Client: The target is the molybdopterin synthase sulfur carrier subunit from Pseudomonadota: MIKVLFFARLKEQLGESSISVELVDGSDTNTLKEKLLARGEQWLALNDEAILMAVNQNHLSQVVTLNNGDEVAFFPPVTGG
The starting binder is this nanobody: QVQLQESGGGLVQAGGSLRLSCAASGRTSSIYEMGWFRQAPGKEREFVATVILEEDYTVYADFVKGRFTLSRDNAKNMVYLQMNSLKPEDTAVYYCGATGSDTFTLGAGDIDYWGQGTQVTVSS

Predicted structure:
Amino acid sequence: MIKVLFFARLKEQLGESSISVELVDGSDTNTLKEKLLARGEQWLALNDEAILMAVNQNHLSQVVTLNNGDEVAFFPPVTGG
Amino acid sequence: QVQLQESGGGLVQAGGSLRLSCAASGRTSSIYEMGWFRQAPGKEREFVATVILEEDYTVYADFVKGRFTLSRDNAKNMVYLQMNSLKPEDTAVYYCGATGSDTFTLGAGDIDYWGQGTQVTVSS
């Protein structure tokens, strides 16, 4: 069970501040993102390269394996002005 | 306007600890994100740790690896950085940075307000 958090504009766009997601053993941050994107059209907001992601409060630039109890946070891109 | 003032820098031996403080004043209710960046000579300013104030959610740079802890005192509009197990490569000017209006960023170029910086020097 992975806890997924959404902040700032993403919270409003998705209508969720947090959700819980079940993933199979060996799942990673890519698998999680794919599962979220499949939830519906509004979730395509997560398919932006500028989306920031943190796993257990650490900003990571690489795909990482997710374990039961992990927390993943998504942040929207910075909007100009 | 928001003003940021850092303190707590200094000289410390490798393996030592320092605690940095940042005080925010002015229109502090407009601050969305507040945190720490650092700049070594000849390098770009880089993200260290930031917190989304309203959500009380902190994000750390990967190089921190549990050595630094960001904490805060909401009543005083203070953010702290406890720095443990310091290494010579941590030597830099440490800046407090903040963004307003629902803007979260890890990029120094997108920060709206900066303090003047506090020098941290870690000797080998």
Where do they meet?

Consultant: At a strand surface bearing target Phe7 and Phe75, near helix residue Lys11 and the Pro76–Val78 loop. Binder Ile52 and Tyr57 in CDR2 cover both rings, Phe104 in CDR3 meets one, and Thr58 and Tyr60 make backbone hydrogen bonds. All structures and outcomes here come from computational prediction, not measurement.

Client: In the binder, Glu33 has no steady contact and Leu106 rests on target His59. How does E33Q+L106V alter recognition?

Consultant: Predicted recognition improves, making this variant the baseline. Gln33 also lacks a steady partner, and Val106 still meets His59. The contacts don't explain the gain, and neither mutation can take sole credit.

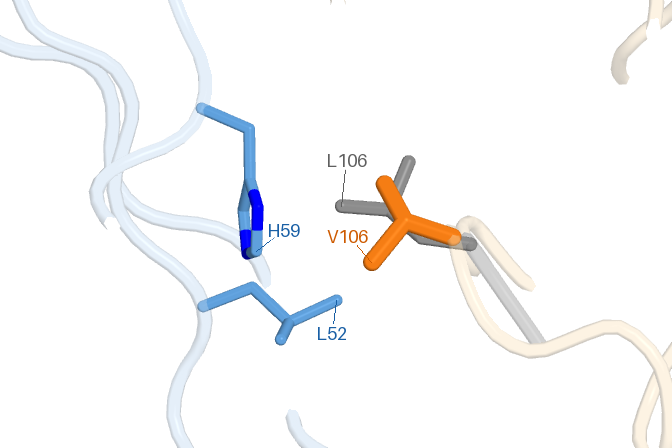
L106V beside target Leu52 and His59, with the old side chain gray, the new one orange and target residues blue. Only one of the repeated predictions is pictured each time, with dashes for its possible hydrogen bonds; some don't hold up in repeat predictions, and the text doesn't count them.

Client: Binder Thr105 grazes target Leu52 and Val78. Does binding rise after T105S?

Consultant: No, predicted binding stays about flat, and the baseline stands. Serine grazes the same pair, suggesting that threonine's methyl adds little here.

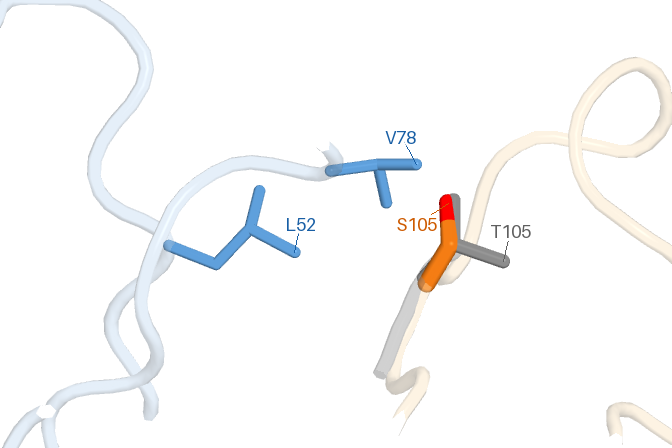
T105S near target Leu52 and Val78.

Client: Binder Ile52 covers target Phe7 and Phe75, while binder Phe104 meets target Leu52 and Phe75. Is binding preserved, improved or reduced following I52V+F104R?

Consultant: Greatly reduced in the prediction, with no reliable placement of the binder. Shrinking one hydrophobic side chain and charging another probably suits this greasy patch poorly, though their effects can't be separated.

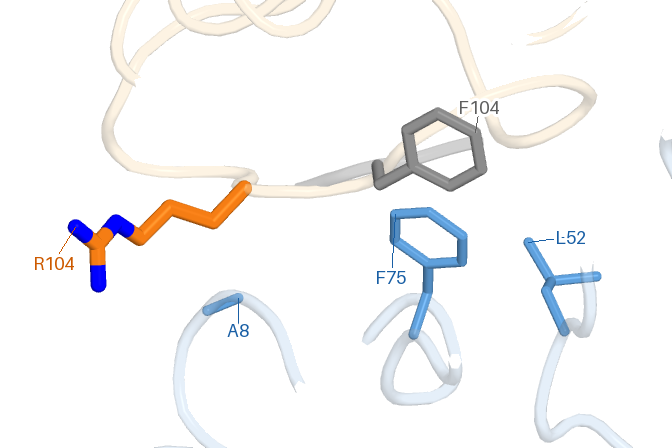
F104R laid onto the baseline pose, near target Leu52 and Phe75.

Client: Binder Glu55 touches target Phe7 and forms a salt bridge with target Lys11. What's the verdict on E55D+F104N, which also removes the ring facing target Leu52 and Phe75?

Consultant: Unfavourable, with far weaker predicted binding and no trustworthy complex. A polar amide on that hydrophobic patch is a plausible cause, but this pair alone can't establish it.

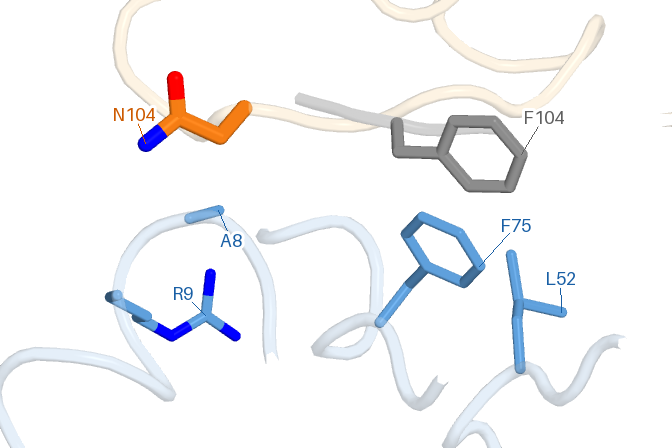
F104N superimposed on the baseline pose, near target Leu52 and Phe75.

Client: Binder Tyr32 brushes target Phe7 and Ala8, and binder Val59 sits against target Ala54 and His59. Is Y32W+V59Y harmful or helpful?

Consultant: Very harmful, as modelled. Trp32 meets target Ala8, while Tyr59 keeps valine's partners, reaches target Phe75 and hydrogen-bonds to target His59 and the Met53 backbone. However, binder Tyr57 loses its hydrogen bond to target Glu71, and binder Val106 leaves His59. The larger rings may win contacts by disturbing better ones.

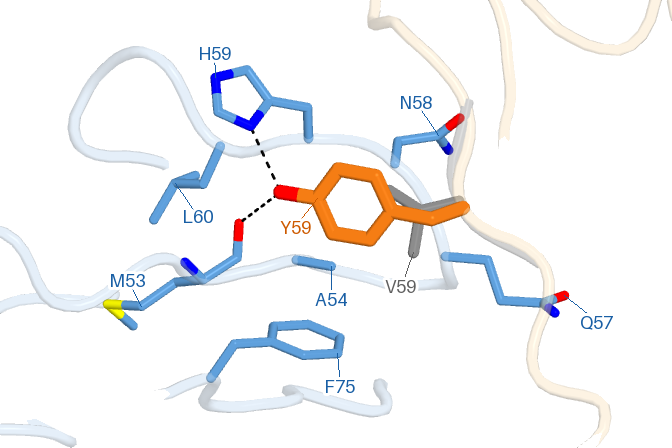
V59Y among target Met53, Ala54, His59 and Phe75.

Client: How does E55D alone alter recognition, given glutamate's contacts with target Phe7 and Lys11?

Consultant: Computed recognition improves, and E55D joins the baseline. Aspartate keeps both contacts, and binder Asp102 gains a hydrogen bond to the target's Arg9 backbone. A shorter, less flexible side chain may hold the salt bridge at lower cost. This also points to F104N as the earlier pair's problem.

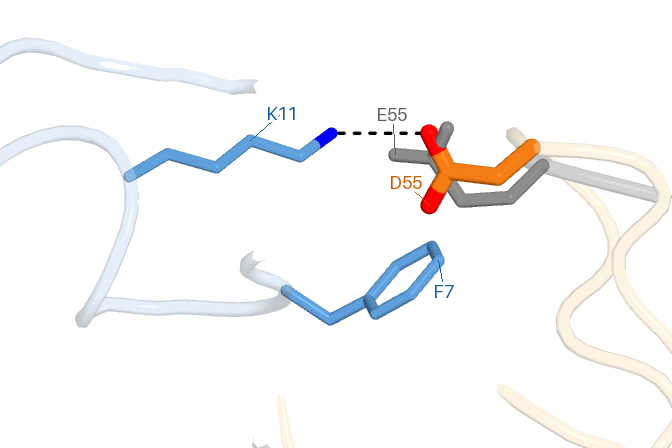
E55D beside target Phe7 and Lys11.

Client: D55N neutralises the residue touching target Phe7 and Lys11. Does binding rise?

Consultant: No, it is predicted to fall. Asn55 loses the salt bridge and only skims Phe7. Since asparagine and aspartate are similar in size, the negative charge is probably what matters.

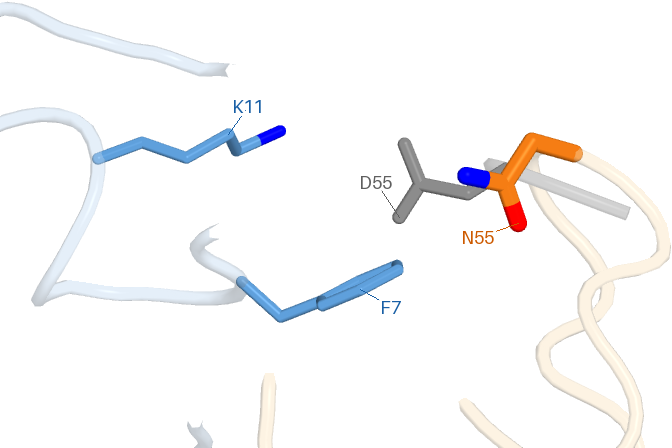
D55N beside target Phe7 and Lys11.

Client: Binder Gly107 in CDR3 has no steady target partner. Is binding preserved, improved or reduced following G107P?

Consultant: Reduced, by the prediction. Proline finds no partner either, and binder Asp102 loses its bond to target Arg9. The rigid ring may restrict a loop shape that glycine allows.

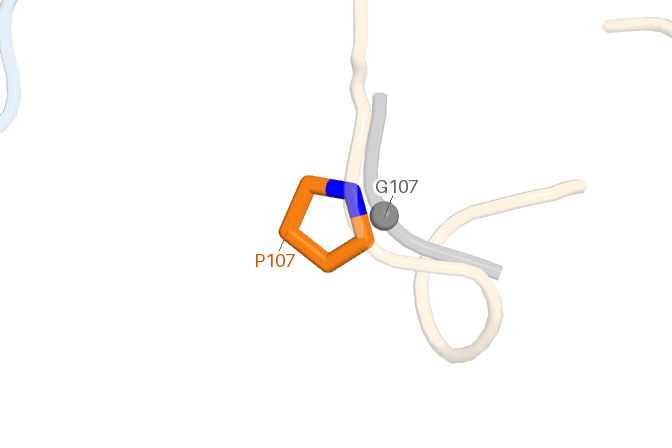
G107P, with no target residue close enough to draw.

Client: Binder Glu54 grazes target Lys11, and binder Phe104 spans target Leu52 and Phe75. What's the verdict on E54D+F104V?

Consultant: Unfavourable, with weaker binding expected. Asp54 has no steady contact, and Val104 retains only Phe75. Valine may be too short to span the patch, though E54D could contribute.

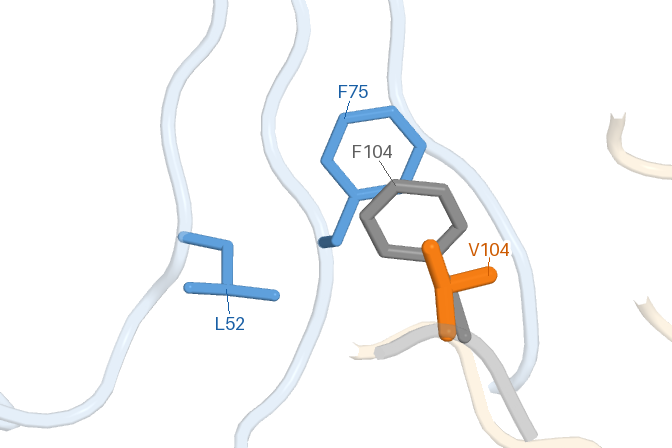
F104V facing target Leu52 and Phe75.

Client: In the binder's CDR3, Thr99 lacks a steady contact and Thr103 leans on target Val78. Is T99A+T103S harmful or helpful?

Consultant: Harmful in the model. Ala99 remains uninvolved and Ser103 keeps Val78, but binder Tyr32 and Asp102 lose hydrogen bonds to the target backbone. Either branched threonine might help shape the loop.

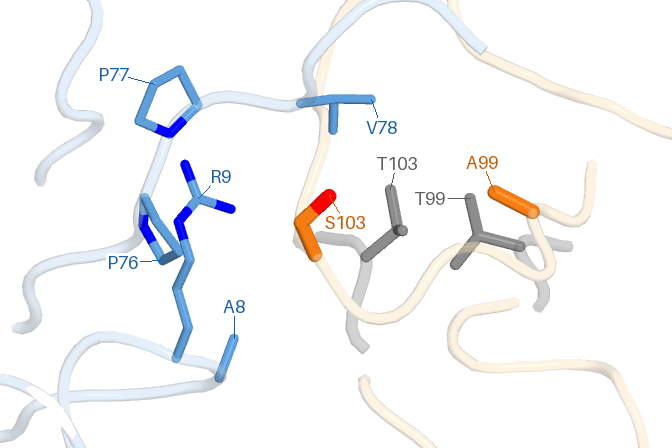
T99A+T103S with target Ala8, Arg9 and Pro76–Val78.

Client: Binder Tyr32 now hydrogen-bonds to the target's Ala8 backbone, and binder Phe104 still meets target Leu52 and Phe75. How does Y32I+F104W alter recognition?

Consultant: Predicted recognition worsens. Ile32 loses contact and Trp104 keeps only Phe75. New contacts elsewhere, including a salt bridge from binder Asp102 to target Arg9, don't compensate. The missing hydroxyl, an awkwardly large indole, or both could be responsible.

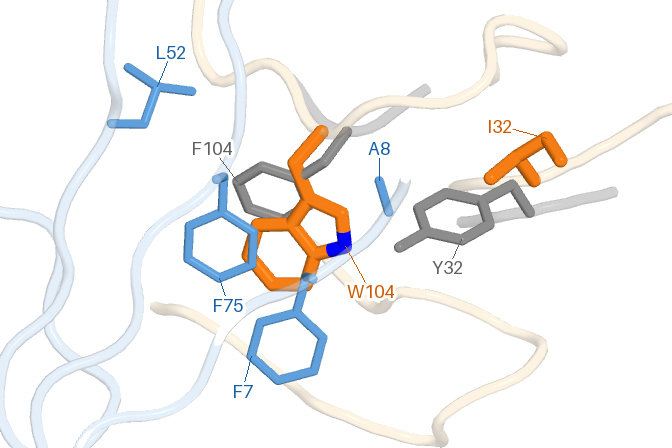
Y32I+F104W with target Phe7, Ala8, Leu52 and Phe75.

Client: I52L+F104L changes both binder residues lying across target Phe7, Phe75 and Leu52. Does binding rise?

Consultant: Yes, predicted binding rises, and this becomes the baseline. Both leucines keep their predecessors' partners, and Leu104 adds target His59. Binder Thr103 now nestles against target Pro76 and hydrogen-bonds to its backbone, although the bonds to target Ala8 and Arg9 go. The leucines may fit better while keeping the patch hydrophobic, but this variant can't apportion the credit.

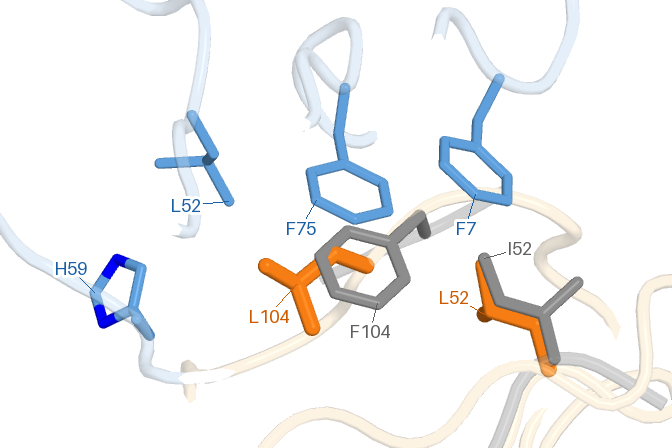
I52L+F104L against target Phe7, Leu52, His59 and Phe75.

Client: So binder Thr103 bonds to target Pro76 and also touches Val78. Is binding preserved, improved or reduced following T103D?

Consultant: Reduced, as computed. Asp103 keeps Val78 and gains a salt bridge to target Arg9 and hydrogen bonds to target Thr79, but leaves Pro76. Those polar links may not repay the lost fit and the cost of stripping water from a carboxylate.

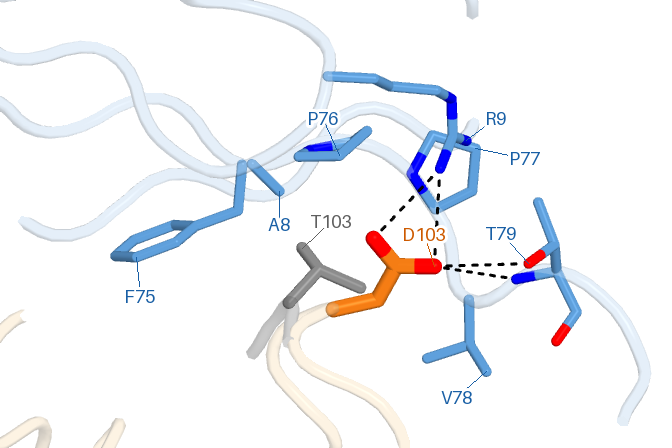
T103D near target Arg9, Pro76, Val78 and Thr79.

Client: What's the verdict on T103P, replacing that same threonine against target Pro76 and Val78?

Consultant: Unfavourable, with much weaker predicted binding. Proline lies along target Pro76, Pro77 and Val78 but cannot donate a hydrogen bond. Binder Thr105 and Asp110 also lose their hold on Val78, suggesting a distorted CDR3.

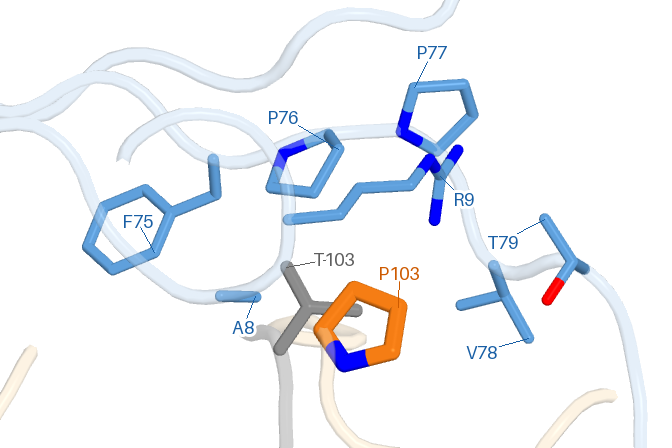
T103P alongside target Pro76, Pro77 and Val78.

Client: Binder Tyr57 contacts target Leu5, Phe7, Gln57, Ala73 and Phe75, and both touches and hydrogen-bonds to Glu71. Binder Thr58 bonds through its backbone to target Gln57. Is Y57N+T58I harmful or helpful?

Consultant: Severely harmful in the prediction, which finds no dependable binding arrangement. Asparagine can't cover the surface that tyrosine does, making it the likelier cause, although T58I isn't tried separately.

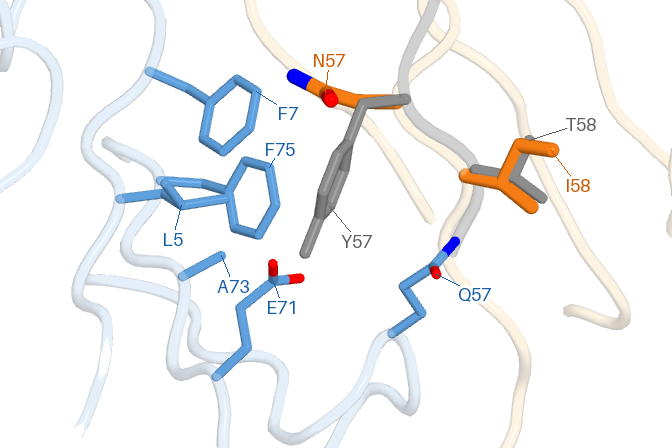
Y57N+T58I laid onto the baseline pose, near target Phe7, Gln57, Glu71 and Phe75.

Client: Back at binder Thr103, with its target Pro76 and Val78 contacts, how does T103Q alter recognition?

Consultant: Modelled recognition worsens sharply. Gln103 hydrogen-bonds to target Arg9 and Thr79 but gives up both original partners. It seems too long to tuck in where threonine sits.

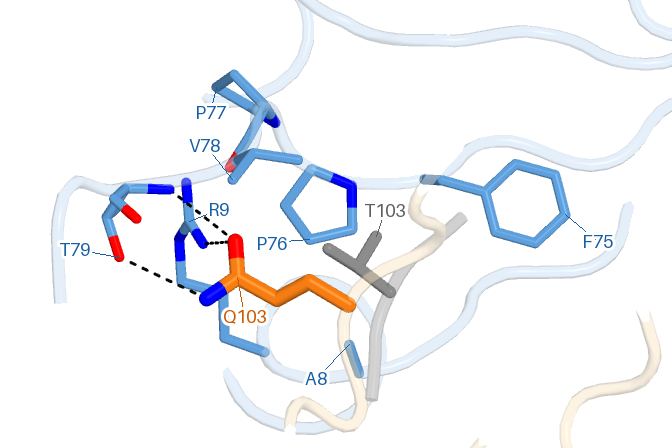
T103Q near target Arg9, Pro76, Val78 and Thr79.

Client: Binder Ser101 skims target Val78. Does binding rise after S101E+T103N, which also replaces the threonine bonded to target Pro76?

Consultant: No, predicted binding falls steeply, and the complex is too uncertain to read contacts from. Losing threonine's fit would agree with the other variants at 103, but the added charge may matter too.

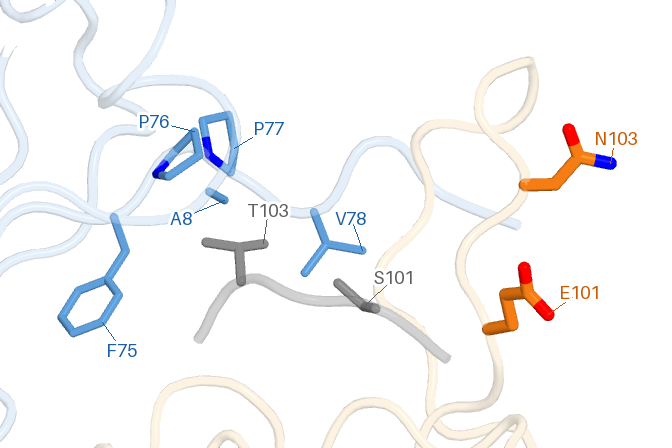
S101E+T103N superimposed on the baseline pose, near target Pro76–Val78.

Client: The binder's Leu52 touches target Phe7 and Phe75. Is binding preserved, improved or reduced following the reversion L52I?

Consultant: Greatly reduced, in the model. Ile52 keeps Phe75 but loses Phe7, and binder Thr105 and Asp110 leave target Val78. Isoleucine does reach Phe7 in earlier baselines with binder Phe104, so leucine's branching appears important specifically alongside binder Leu104.

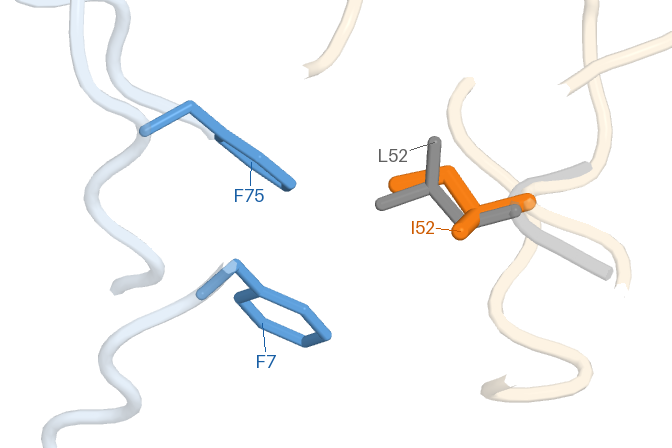
L52I facing target Phe7 and Phe75.

Client: Binder Ser101 and Asp102 lightly touch target Val78 and Ala8, respectively. What's the verdict on S101R+D102H?

Consultant: Unfavourable, with weaker binding predicted. Arg101 settles against Val78 and His102 still only brushes Ala8, while binder Tyr57 loses its packing against target Glu71. A more positive loop might be unwelcome near target Arg9, but the contacts offer no clear explanation.

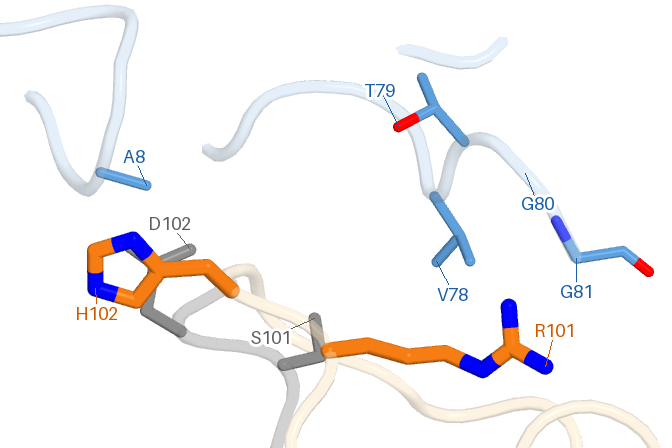
S101R+D102H near target Ala8 and Val78–Gly81.

Client: Which design comes out best overall?

Consultant: The one carrying E33Q+I52L+E55D+F104L+L106V, with a confidently modelled interface and far better predicted binding than the start: QVQLQESGGGLVQAGGSLRLSCAASGRTSSIYQMGWFRQAPGKEREFVATVLLEDDYTVYADFVKGRFTLSRDNAKNMVYLQMNSLKPEDTAVYYCGATGSDTLTVGAGDIDYWGQGTQVTVSS

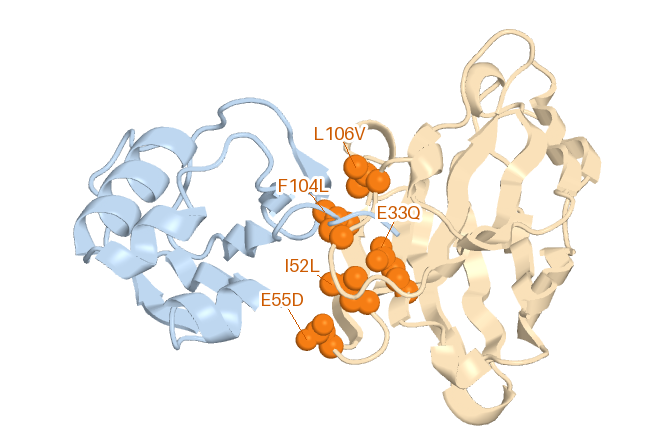
The final complex, with the target pale blue, the binder pale orange and side chains that differ from the start as orange spheres.

Client: What does this target want from a binder?

Consultant: The predictions favour closely fitted hydrophobic cover over target Phe7, Phe75 and Leu52, supplied by binder Tyr57 and the paired leucines at 52 and 104. Around that core, they favour a short acid at binder 55 for target Lys11, and threonine at 103 for the target's Pro76–Val78 loop. Binder Thr58 and Tyr60 supply backbone hydrogen bonds, while valines at 59 and 106 meet target His59.

They argue against neutralising binder 55, replacing Thr103 or putting proline at 107. Paired mutations also caution, less directly, against polar residues at 104, losing the ring at 57 and adding bulk at 32 and 59. Extra hydrogen bonds or salt bridges are not expected to help when they displace the existing fit.